Researcher: The target is bacterial holo-[acyl-carrier-protein] synthase, which attaches the phosphopantetheine arm to acyl carrier protein. The site is mostly a face of beta strands, and the binder is an 84-residue helical miniprotein.

Target sequence: MIVGIGIDIVEISRIEETIARFGDRFLRRVFTPAEIAYCQRAAHPAERFAARFAAKEAALKALGTGKRGGIRWHDVEIVPSPSGQPRIELHARAHERLRALGGRRAHVSLSHGRDLAVAQVVLEG

Starting binder: DKKYEEAKKIVKKYIKKLDKKTRKLYLEALKEFVSIPGVSEKFAKKFAKNLAKVISLINDKKILEKQAKEAIKVFKKMKKRLLQ

Backbone model:
Amino acid sequence: MIVGIGIDIVEISRIEETIARFGDRFLRRVFTPAEIAYCQRAAHPAERFAARFAAKEAALKALGTGKRGGIRWHDVEIVPSPSGQPRIELHARAHERLRALGGRRAHVSLSHGRDLAVAQVVLEG
Amino acid sequence: DKKYEEAKKIVKKYIKKLDKKTRKLYLEALKEFVSIPGVSEKFAKKFAKNLAKVISLINDKKILEKQAKEAIKVFKKMKKRLLQ
Repeated sequence: MIVGIGIDIVEISRIEETIARFGDRFLRRVFTPAEIAYCQRAAHPAERFAARFAAKEAALKALGTGKRGGIRWHDVEIVPSPSGQPRIELHARAHERLRALGGRRAHVSLSHGRDLAVAQVVLEG
Repeated sequence: DKKYEEAKKIVKKYIKKLDKKTRKLYLEALKEFVSIPGVSEKFAKKFAKNLAKVISLINDKKILEKQAKEAIKVFKKMKKRLLQ
């Protein structure tokens, strides 16, 4: 049973500009230390950051909280896997919300073009 | 409208089983995505594959309809932003 869905699309250049303007303050506010380390190892870190940002937005939409202040950016984490396909992990208030919806598992898909990253999240019960 | 037709081929099997209203919404969502400035044929095909995967995970007609409407909204907003 599916209990939530979300989709978001982000300009990679907009993320790059935000990083250039606000630096570590923006990165630490939105991304976990593990996500920062993983993204910064890429030849083009902004692509990885943008995909994760879109995934976090898509997850928040799937959880149905909107811009409510109960779930932090770090409560949604995108994790690389041995297969190379990303996984999504929900922590703390995000995990509690998933459970309240009757959900047990989250699925994420990511893709990007030249200057756009798109993410989709599905919450399964 | 080559990008749209190529992407549509990828999702065709998955949207065939949807009711007419929901199928139309998914086709609209795909058309909106493909029309966003900067979406290449390769990117459109990758998105279509991901969309087909999402459709295959969802069995509830109301949830499928909601997903398609949200996608249309998100893509229309980005398209307007980029065309200004």

How do they meet?

Modeller: The structures, and every effect on binding, come from computation rather than experiment. Binder helices 3 and 4 lie across the target's Ile5 to Glu11 and Ser109 to Val122 strands. Each mutant is compared with the parent, the best design so far.

Researcher: What does binder Val74 to Thr do in helix 4?

Modeller: Predicted affinity decreases. Valine rests against target Asp8 and Ile9, but the mutant has no reliable pose to show why a similarly sized polar residue fares worse.

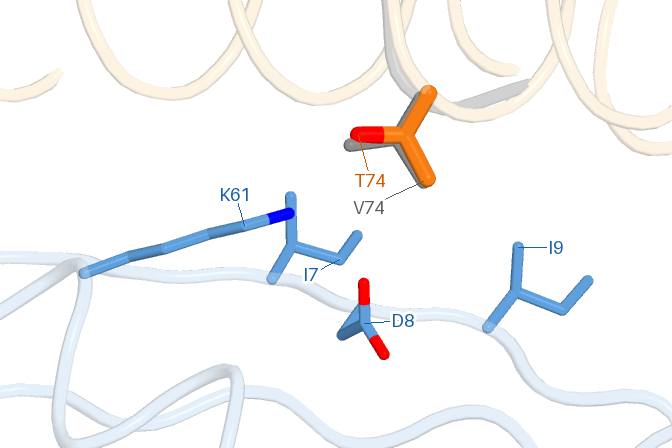
Val74 to Thr overlaid on the parent's pose near target Asp8, Ile9 and Lys61, with the old side chain gray, the new orange and target residues blue. In every panel, a dashed line is a polar contact in that particular model; the discussion ignores those that don't recur across predictions.

Researcher: And Arg81 to Pro, near that helix's end?

Modeller: It is predicted to weaken binding, and the pose becomes uncertain. Arginine forms a salt bridge with target Glu11, despite the like charge of target Arg14 nearby. Proline cannot form that bridge and may disturb the helix.

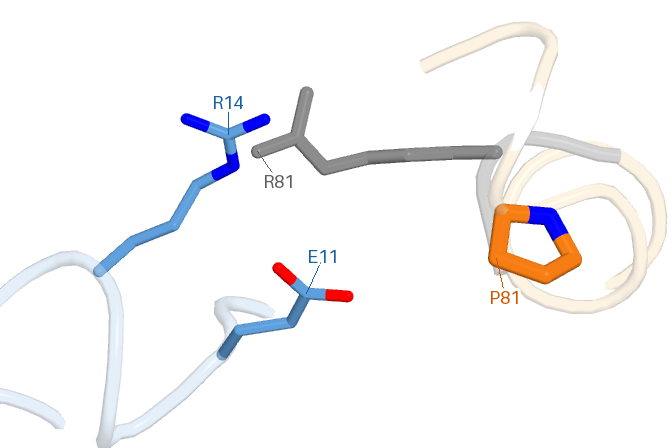
Arg81 to Pro beside target Glu11 and Arg14.

Researcher: What about Val74 to Thr together with Lys79 to Arg?

Modeller: Predicted affinity is essentially unchanged, so the parent stays. Thr74 hydrogen-bonds to target Lys61, while neither residue at 79 makes lasting target contact. The contacts don't explain the difference from Thr74 alone.

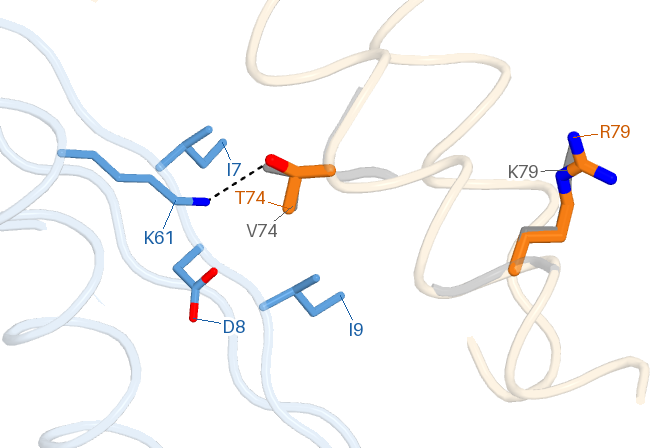
Val74 to Thr and Lys79 to Arg, with target Asp8, Ile9 and Lys61.

Researcher: Val54 to Pro, in helix 3?

Modeller: This is predicted to strengthen binding and becomes the parent. Proline keeps valine's contacts with target Gln120 and Val122, and binder Asn50 gains a backbone hydrogen bond to Gln120. Proline may subtly reposition the helix.

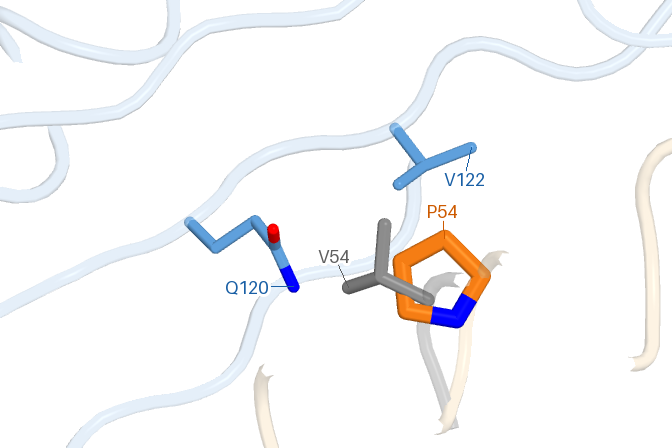
Val54 to Pro beside target Gln120 and Val122.

Researcher: How do Gln67 to His and Val74 to Thr fare in helix 4?

Modeller: Predicted affinity increases, and both carry forward. His67 keeps target Ile5 and adds Gly6, but lacks glutamine's hydrogen bond to Gln120. Thr74 trades Asp8 and Ile9 for a hydrogen bond to target Lys61. Binder Glu70 loses its salt bridge to that lysine, and Pro54 leaves Gln120. Neither mutation can take sole credit.

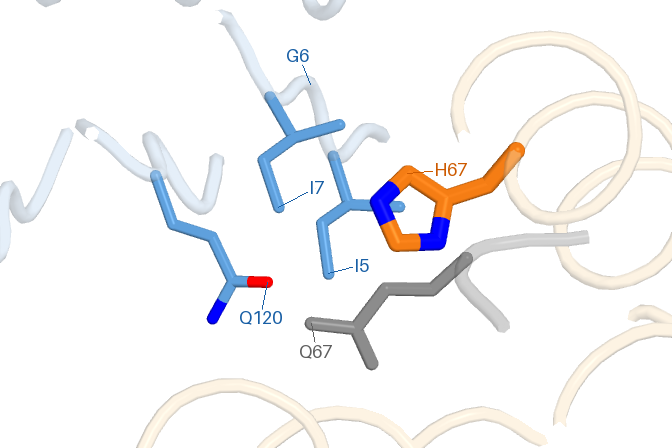
Gln67 to His near target Ile5, Gly6 and Gln120.

Researcher: Take Pro54 to Gly, Thr74 to Arg and Leu82 to Phe.

Modeller: Predicted binding holds about level, and the parent stays. Arg74 forms a salt bridge with target Asp8 and a hydrogen bond to Ile9's backbone, but sits near positive Lys61. Glycine only grazes target Val122, where proline nestles, and Phe82 meets Glu11 as leucine does. Gains and losses may cancel.

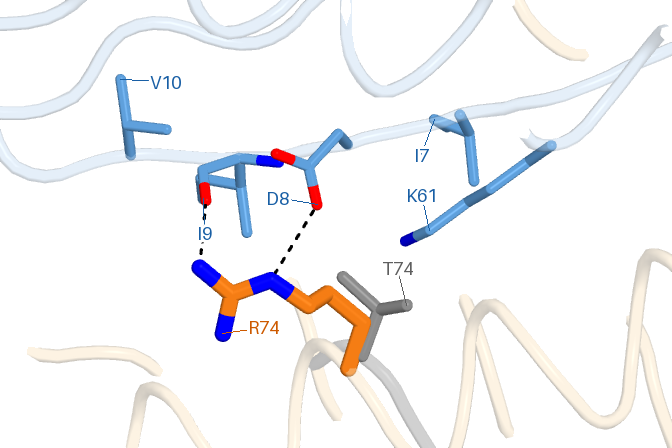
Thr74 to Arg among target Asp8, Ile9 and Lys61.

Researcher: Phe33 to Val, in helix 2?

Modeller: Predicted affinity decreases sharply, with no dependable pose. The ring leans on target Ile9, and valine is probably too short to fill that hydrophobic space.

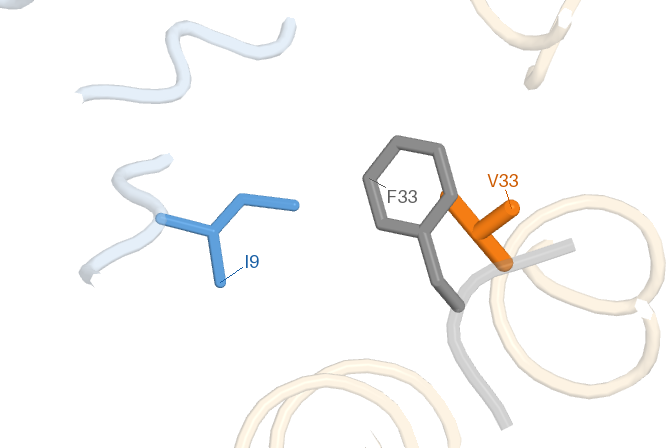
Phe33 to Val beside target Ile9.

Researcher: What about Phe43 to Ile in helix 3, with Ile63 to Thr and Arg81 to Glu in helix 4?

Modeller: Together they are predicted to weaken binding greatly, leaving the pose unresolved. In the parent, Phe43 covers target Ser111, His112, Gly113, Leu116 and Val118, Ile63 touches Val3, and Arg81 pairs with Glu11. Lost hydrophobic surface and the reversed charge could both contribute.

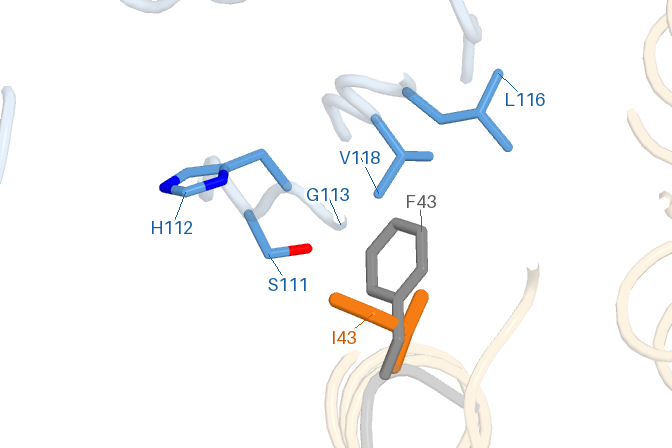
Phe43 to Ile overlaid on the parent's pose, near target Ser111 to Gly113, Leu116 and Val118.

Researcher: And Lys46 to Tyr, Ile58 to Met and Ala71 to Trp?

Modeller: Predicted affinity falls steeply, and no credible pose emerges. The parent's Lys46 lies against target Ser111, loop residue Ile58 meets Ile2 and Ile5, and Ala71 brushes Ile7. Tryptophan may crowd the strand, though these mutations cannot be separated.

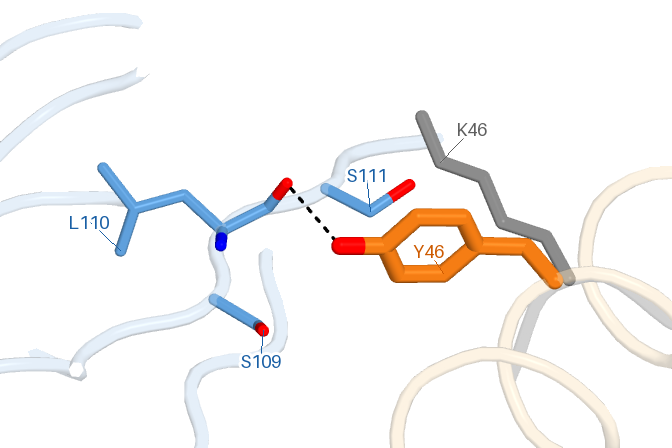
Lys46 to Tyr near target Ser109, Leu110 and Ser111.

Researcher: Ile36 to Phe in a loop, with Ile63 to Glu and Leu82 to Ile?

Modeller: The combination is predicted to weaken binding. Phe36 presses on target Ile9 and Leu116, which isoleucine only skims, and Ile82 keeps Glu11. Glu63 loses target Val3, however, and binder Phe43 and Phe47 lose Val118 and Ile7 respectively. Those hydrophobic losses may outweigh new contacts elsewhere.

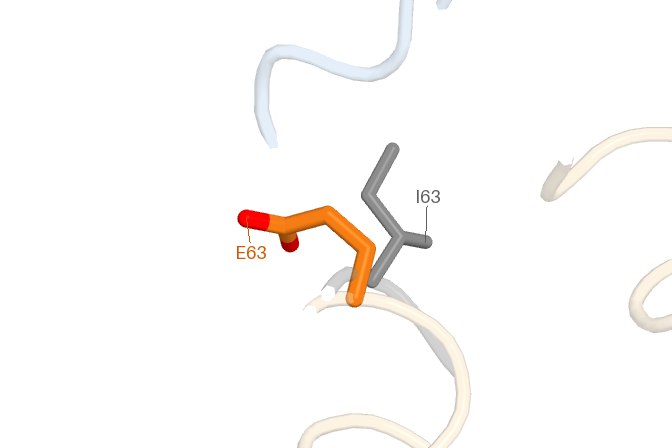
Ile63 to Glu, with the parent overlaid on the mutant's pose and no target residue near enough to draw.

Researcher: What does Arg81 to Glu do alone?

Modeller: Predicted affinity decreases markedly, and the pose is unreliable. An acid replaces the salt-bridge partner of target Glu11 and probably repels it. As with proline, the positive charge seems to be missed.

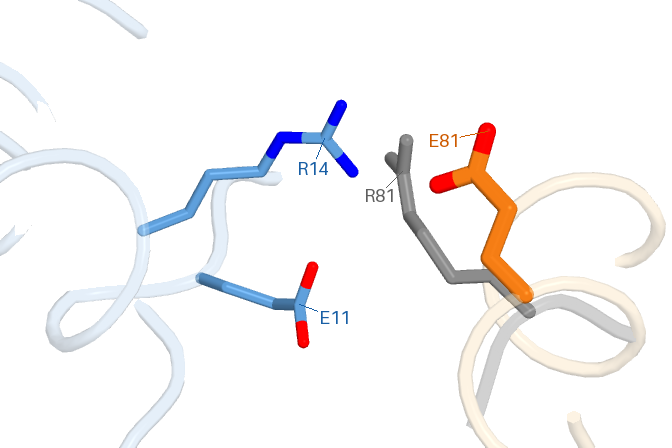
Arg81 to Glu overlaid on the parent's pose beside target Glu11 and Arg14.

Researcher: Phe75 to His, in helix 4?

Modeller: It is predicted to weaken binding severely, with no settled pose. Phenylalanine covers target Ile7 and Ile9, and a smaller, polar ring presumably suits those greasy side chains poorly.

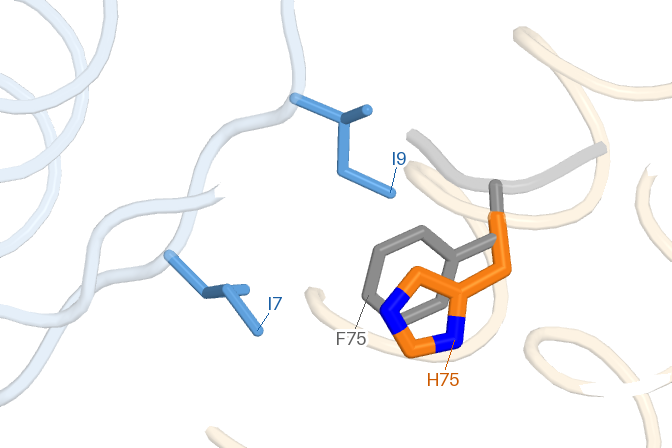
Phe75 to His beside target Ile7 and Ile9.

Researcher: And Ile36 to Thr?

Modeller: Predicted affinity increases substantially, making this the parent. Isoleucine skims target Ile9 and Leu116, threonine skims only Leu116, and binder Leu82 now reaches Leu116 too. A smaller residue may let the binder settle better, but the contacts hardly explain so large a gain.

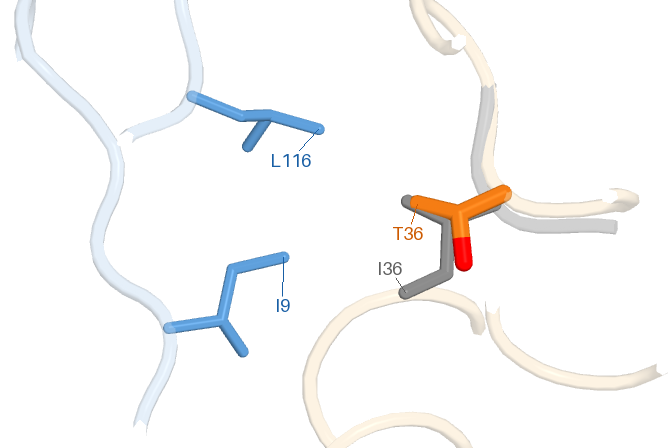
Ile36 to Thr near target Ile9 and Leu116.

Researcher: How about Phe43 to Leu?

Modeller: A large decrease in affinity is predicted, and the pose is in doubt. Leucine is hydrophobic, but probably cannot match the flat ring's reach across target Ser111 to Gly113, Leu116 and Val118.

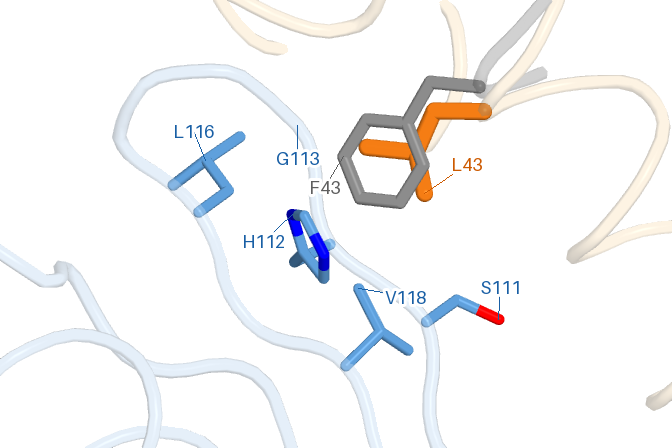
Phe43 to Leu near target Ser111 to Gly113, Leu116 and Val118.

Researcher: Pro54 to Val, Ile63 to Leu and Glu70 to Leu?

Modeller: These are predicted to strengthen binding greatly, and all carry forward. Val54 keeps target Val122 and trades Ile5 for Gln120, while Leu63 moves from Val3 to Ile2. Leu70 lies against target Gly6, Ile7 and Lys61, whereas glutamate only grazes Lys61. Binder Lys66 and Ala71 gain contacts with Ile5 and Ile7, Asn50's hydrogen bond moves to the target Leu110 backbone, and Thr74's is lost. Broader nonpolar coverage may explain the gain, though no mutation is isolated.

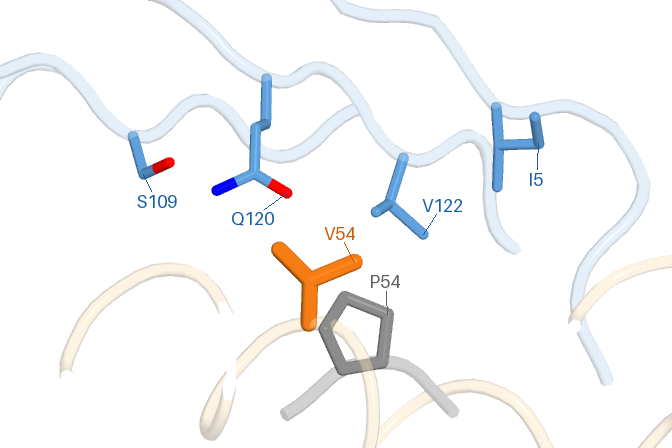
Pro54 to Val near target Ile5, Gln120 and Val122.

Researcher: And Thr36 to Leu?

Modeller: Predicted affinity drops sharply. Leucine makes fuller contact with target Leu116, but the pose shifts: binder Val54 loses Val122, Leu70 loses Lys61 and Ala71 loses Ile7. Bulk here may lever the helices away.

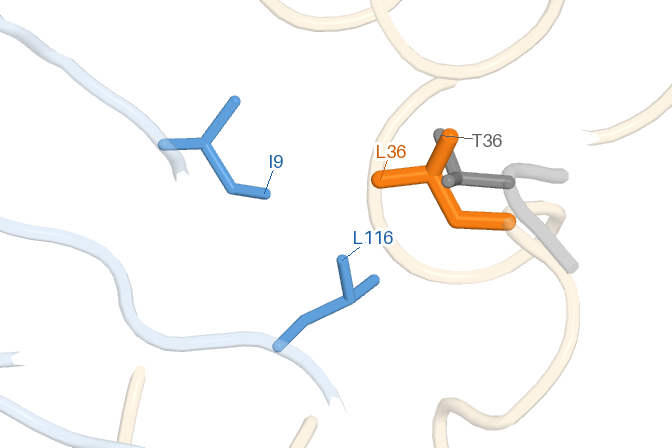
Thr36 to Leu near target Ile9 and Leu116.

Researcher: Which design is best overall?

Modeller: The one carrying Ile36 to Thr, Ile63 to Leu, Gln67 to His, Glu70 to Leu and Val74 to Thr, with Val54 restored. Its modelled interface is confident, and its predicted affinity is far above the starting binder's.

Final binder: DKKYEEAKKIVKKYIKKLDKKTRKLYLEALKEFVSTPGVSEKFAKKFAKNLAKVISLINDKKLLEKHAKLAIKTFKKMKKRLLQ

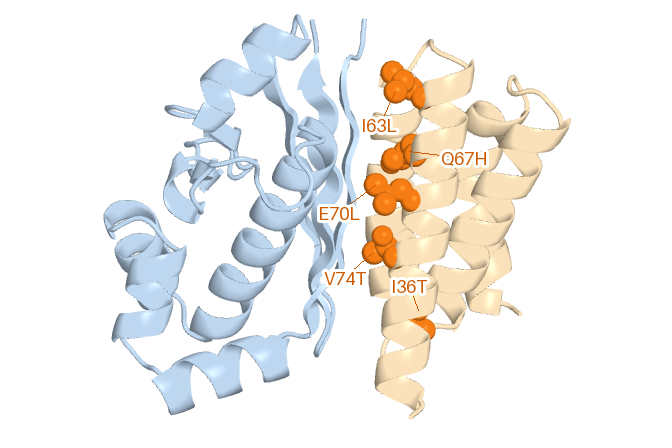
The final complex, with the target pale blue, the binder pale orange and side chains that differ from the start as orange spheres.

Researcher: What does this target want from a binder?

Modeller: The predictions favor broad hydrophobic coverage of its strands: binder Phe33 and Phe75 over target Ile9, Phe43 across Ser111 to Gly113, Leu116 and Val118, and Leu63 and Leu70, supported only in combination, along Ile2 to Ile7. Binder Phe47 and Met78 also cover this face, though neither is varied. At the edge, the predictions favor positive Arg81 facing target Glu11 and small Thr36 near Leu116, while positions 54 and 74 depend on context. They disfavor smaller or polar replacements for phenylalanines 33, 43 and 75, an acid or proline at 81, and bulk at 36.